A nanobody against a Thermocrinis UPF0102 protein

The surface covered by this nanobody ran along a helix of its target, over the loop that follows and onto a strand, with the end of the chain close by. It was largely hydrophobic, punctuated by acidic side chains. The target was the UPF0102 protein SAMN05444391_1363 from Thermocrinis. All the structures and binding effects described here came from prediction, with none measured at the bench.

Target sequence: MSTSKKGRLFEELAVRYLESLGYRILCRNYHCRYSEIDIVAQDGSCLVFVEVKGSNTSCDPLEKVDKRKVQRLLACAEMFLQNHPADECRVDIIVVHKGRLSHIKGVELF

Starting nanobody: QVQLVETGGGLVQPGGSLRLSCTASGFISSIGARTWYRQAPGKQRELVAVISLYIPNINYTDSVRGRFTISRDNTKNMVYLQMNSLKPEDTAVYYCNVRGTSSWGQGTQVTVSS

Numbering runs sequentially along each chain, without an antibody scheme. At the outset, the binder's CDR1 lay across the target's helix, loop and strand, CDR2 held E78 on the helix, and CDR3 met A86 and D87 in the loop. Every mutation was made in the nanobody and judged against the parent, the best design up to that point.

We began with Y54F+S102K. In CDR2, Y54 lay against the target's Q71, L74 and A75, with its backbone hydrogen-bonded to E78, while S102 in CDR3 bonded to target D87. The design ranked lower and had no reliable pose. Each mutation removed a hydroxyl, and either loss might have mattered.

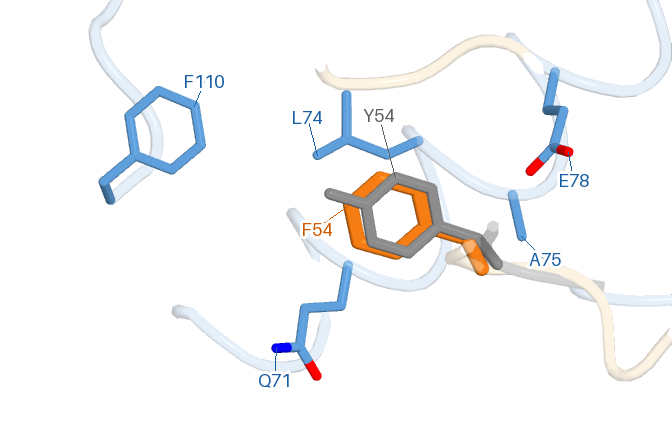
Y54F near target Q71, L74, A75 and E78, with the old side chain gray, the new one orange and target residues blue. Here and below, any dashes link polar atoms that lie close in one sampled model; only those that persist from model to model count as bonds in the text.

Y54W changed the same helix-facing tyrosine on its own. This was expected to enhance affinity, and it became the parent. Tryptophan kept the earlier contacts and also reached target F110, so its larger ring probably helped by bridging the helix and the end of the chain.

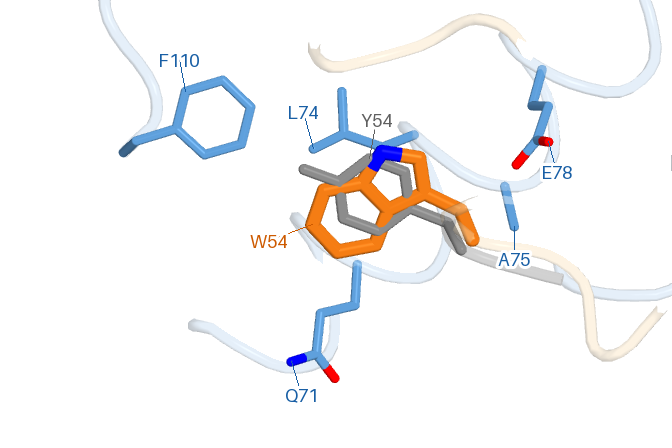
Y54W with target Q71, L74, A75, E78 and F110.

R99Y+S103A altered CDR3, where R99 only grazed target Q82 and S103 only grazed D87. The ranking was essentially unchanged, and the parent stayed. Tyrosine rested more fully on Q82 and alanine remained marginal, suggesting that these edge positions contributed little.

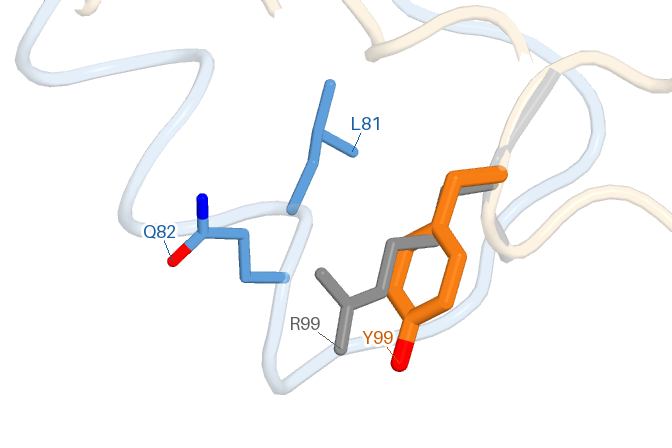
R99Y beside target L81 and Q82.

Next came I28N+L53M. In CDR1, I28 nestled against target L81 and the stretch from A86 to C89, while L53 in CDR2 bonded to E78 through its backbone. This design ranked far lower, and no binding mode could be trusted. A polar amide plausibly suited the isoleucine's niche poorly, although the methionine may have shared the blame.

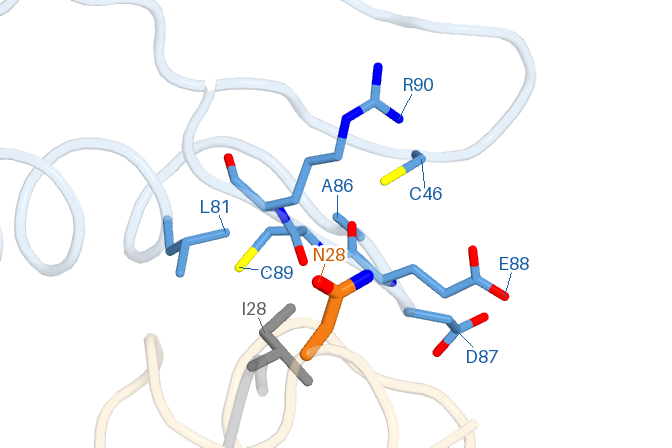
I28N, overlaid on the parent's pose, with target L81 and A86 through R90.

L53S+T101K changed that same backbone-bonded leucine, along with a CDR3 threonine resting on target D87. Affinity was expected to fall. Serine kept the bond to E78 and lysine still lay against D87, so the contacts offered no explanation. Placing a positive charge beside the acid was not enough to improve this pair.

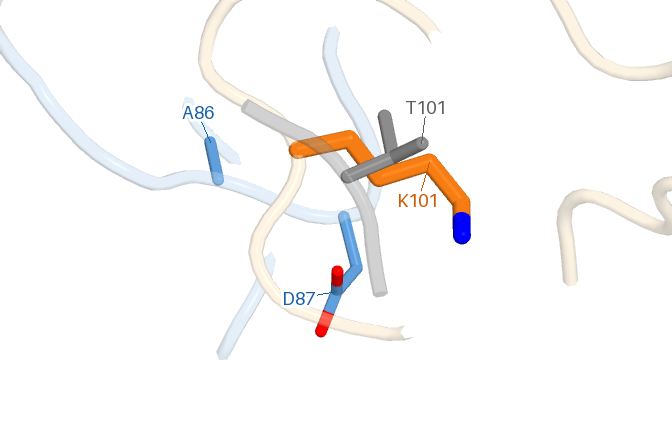
T101K next to target A86 and D87.

I31V shortened a CDR1 side chain that touched L74, A77, E78 and L81 on the target helix. It ranked about level with the parent and was not kept. Valine held A77 and L81, gave up L74 and E78, and gained C89, perhaps an even trade.

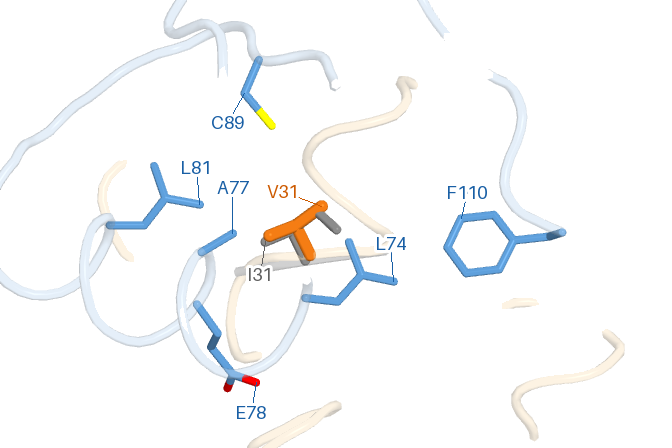
I31V among target L74, A77, E78, L81 and C89.

With W54F we returned to the tryptophan spanning target Q71, L74, A75 and F110. The prediction was a large reduction in affinity. Phenylalanine retained the hydrophobic partners and the backbone bond to E78, but lost Q71. Tyrosine and tryptophan both reached that glutamine and both carry a polar group on the ring, so reach or polarity may have counted alongside aromatic packing.

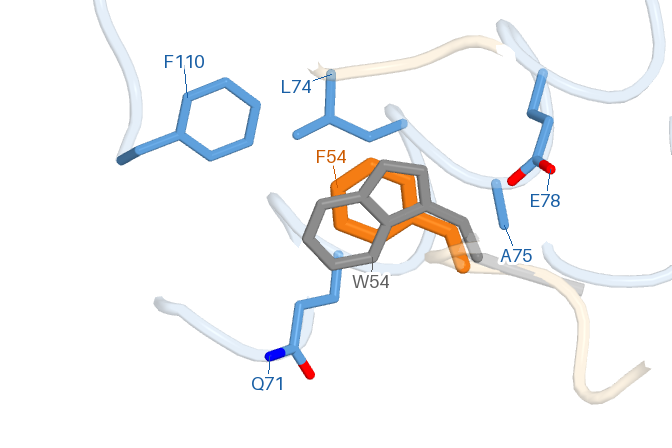
W54F with target Q71, L74, A75, E78 and F110.

W54M+S102Y replaced the same tryptophan and the serine bonded to target D87. It ranked far below the parent. Methionine touched L74, A75 and E78 but missed Q71 and F110. Tyrosine leaned on P85 and D87, keeping only the backbone bond, while binder S103 gained a bond to D87. Binder I28 also lost target E88, and I31 lost A77 and E78. The smaller footprint at 54 was a likely contributor, though the two mutations could not be separated.

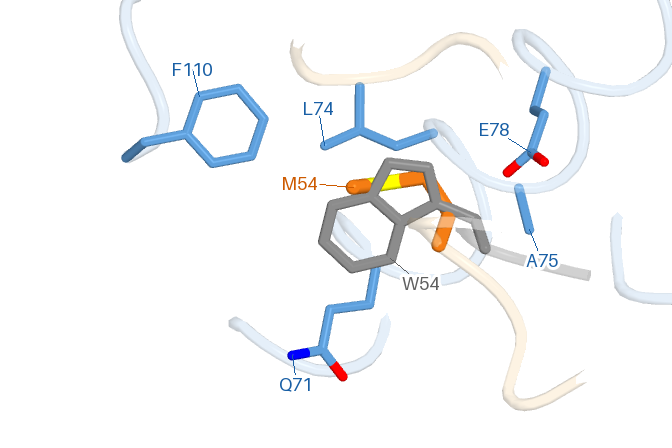
W54M with target Q71, L74, A75, E78 and F110.

I55L concerned the neighboring CDR2 residue, which sat against target Y34, A75, E78 and M79 and bonded to E78 through its backbone. The design ranked higher and took over as parent, now carrying Y54W+I55L. Leucine had exactly the same partners. Moving the branch away from the backbone may have eased the fit, but the contacts did not show why.

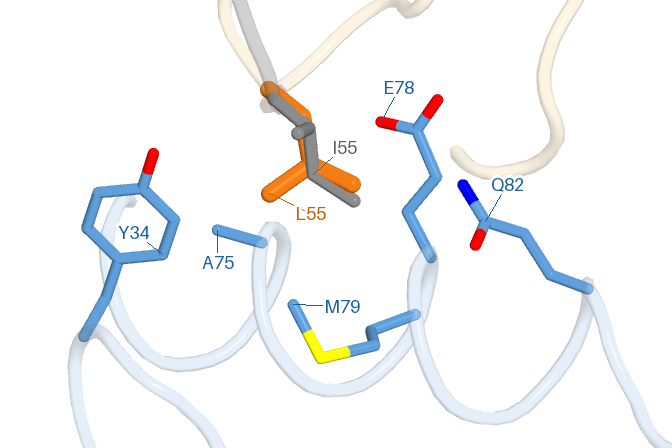
I55L among target Y34, A75, E78 and M79.

P56V replaced a CDR2 proline that just brushed target Y34. It was expected to reduce affinity. Valine made no lasting contact with the target, and since there had been so little to lose, proline's value may have lain in stiffening the loop.

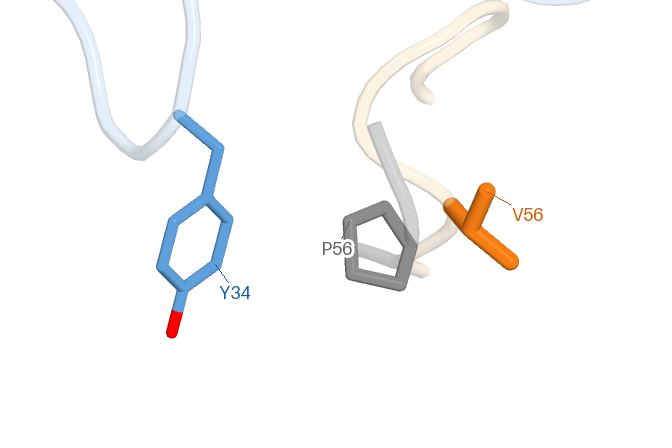
P56V near target Y34.

In L55T+G100T, the mutations fell on the leucine against target Y34, A75, E78 and M79, and on a CDR3 glycine whose backbone bonded to that of target A86. The ranking dropped steeply, leaving no dependable pose. Threonine offers less hydrophobic surface than leucine and less backbone freedom than glycine, and either could have been costly.

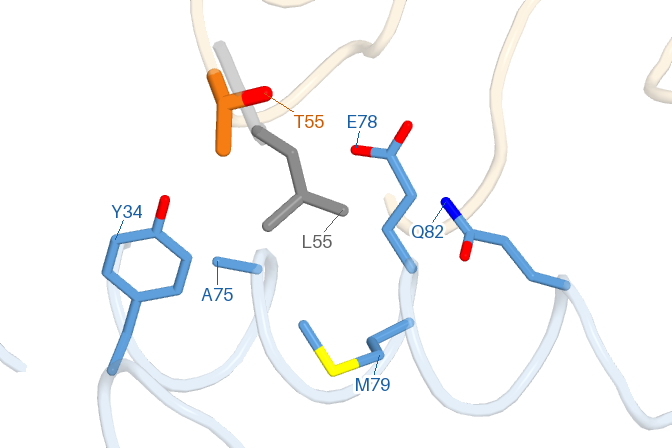
L55T, overlaid on the parent's pose, with target Y34, A75, E78 and M79.

F27I+L55E paired that leucine position with the CDR1 phenylalanine covering target C89, R90, V91 and F110. Affinity was expected to be much reduced. The complex could not be placed with confidence, but glutamate would have brought negative charge close to target E78, and isoleucine would have removed a broad ring from the strand.

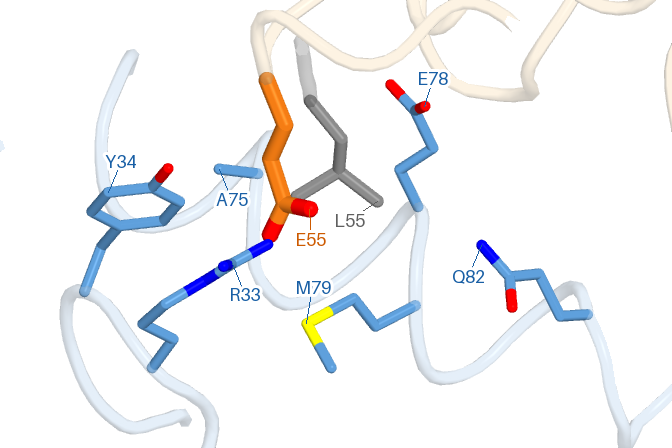
L55E with target R33, Y34, A75, E78 and M79.

I28T changed only the isoleucine tucked against target L81 and A86 through C89. This design ranked far lower, with no credible pose. Threonine keeps the branched shape but is smaller and more polar. Together with the earlier asparagine design, it pointed to a need for hydrophobic bulk here.

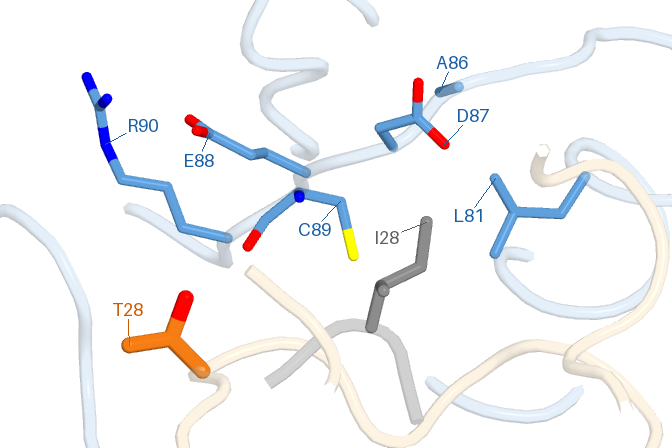
I28T, overlaid on the parent's pose, with target L81 and A86 through R90.

F27D+S30M altered two CDR1 residues that shared target F110, with F27 also lying along the strand. A large loss of affinity was predicted, and the pose was again uncertain. Aspartate would have put a charge against V91 and F110, and methionine might have crowded the space that serine occupied.

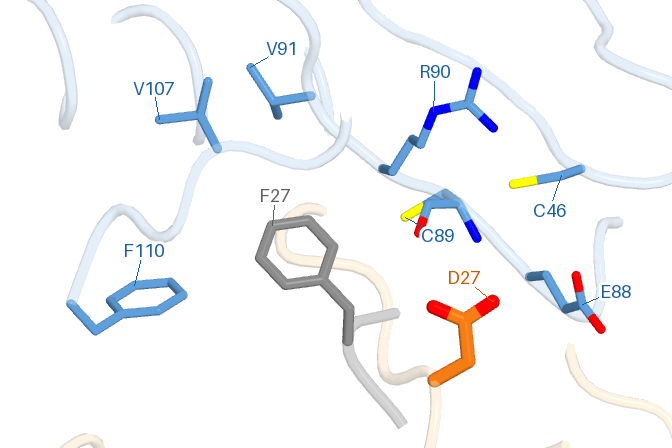
F27D, overlaid on the parent's pose, with target C89, R90, V91 and F110.

I31V+G32A revisited the isoleucine on target L74, A77, E78 and L81, adding a mutation at a glycine that skimmed E78 and L81. It ranked higher, and both mutations passed into the parent. Valine touched A77 and L81, alanine stayed marginal, and binder G100 lost its backbone bond to target A86, so the contacts did not account for the gain. Since I31V had been neutral in an earlier parent, alanine may have steadied the loop, alone or with valine, but it was never tested separately.

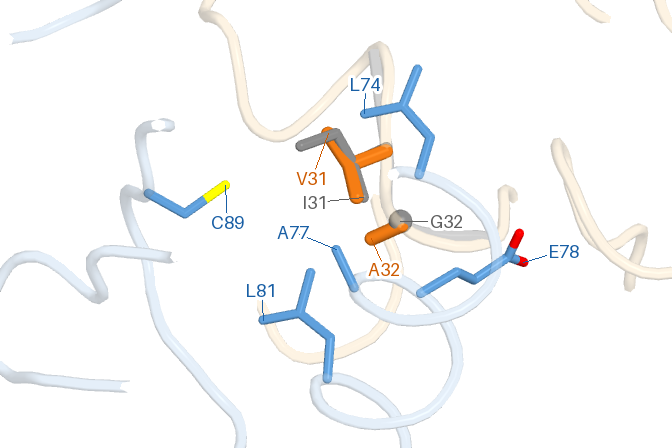
I31V+G32A with target L74, A77, E78, L81 and C89.

A32R+L53M changed that alanine at the fringe of target E78 and L81, plus the leucine backbone-bonded to E78. It ranked far lower and yielded no convincing pose. Arginine may have been too large despite the nearby acid, although L53M had also been present in an earlier design with an uncertain pose.

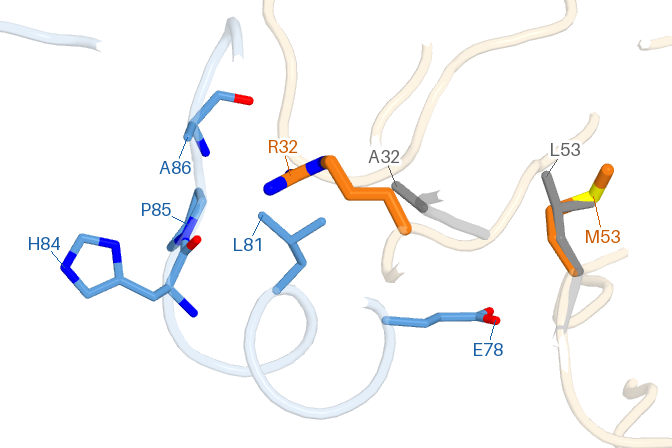
A32R+L53M, overlaid on the parent's pose, with target E78, L81, H84, P85 and A86.

The best design overall therefore carried I31V+G32A+Y54W+I55L. It ranked far higher than the starting nanobody, with a confidently predicted interface.

Final nanobody: QVQLVETGGGLVQPGGSLRLSCTASGFISSVAARTWYRQAPGKQRELVAVISLWLPNINYTDSVRGRFTISRDNTKNMVYLQMNSLKPEDTAVYYCNVRGTSSWGQGTQVTVSS

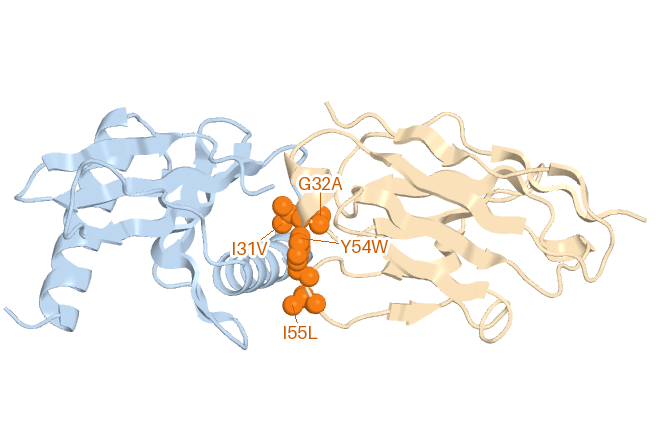
The final complex, with the target pale blue, the binder pale orange and side chains that differ from the start as orange spheres.

For this target, the predictions favored hydrophobic packing around a set of hydrogen bonds to acidic residues. In the binder's CDR1, that meant F27 over the target strand and F110, a bulky nonpolar I28 against L81 and the loop, and compact valine and alanine at 31 and 32. In CDR2, they favored tryptophan at 54, reaching from target Q71 to F110, followed by leucine at 55 and proline at 56. Binder S52 and the backbone of 53 through 55 held target E78, while S102 held D87.

The clearest things to avoid were a polar residue at binder position 28, phenylalanine at 54 and valine at 56. Designs with polar or charged residues at 27 or 55, arginine at 32, a replacement for L53, or lysine beside target D87 also ranked lower, though each came with a second mutation and so gave a less certain warning.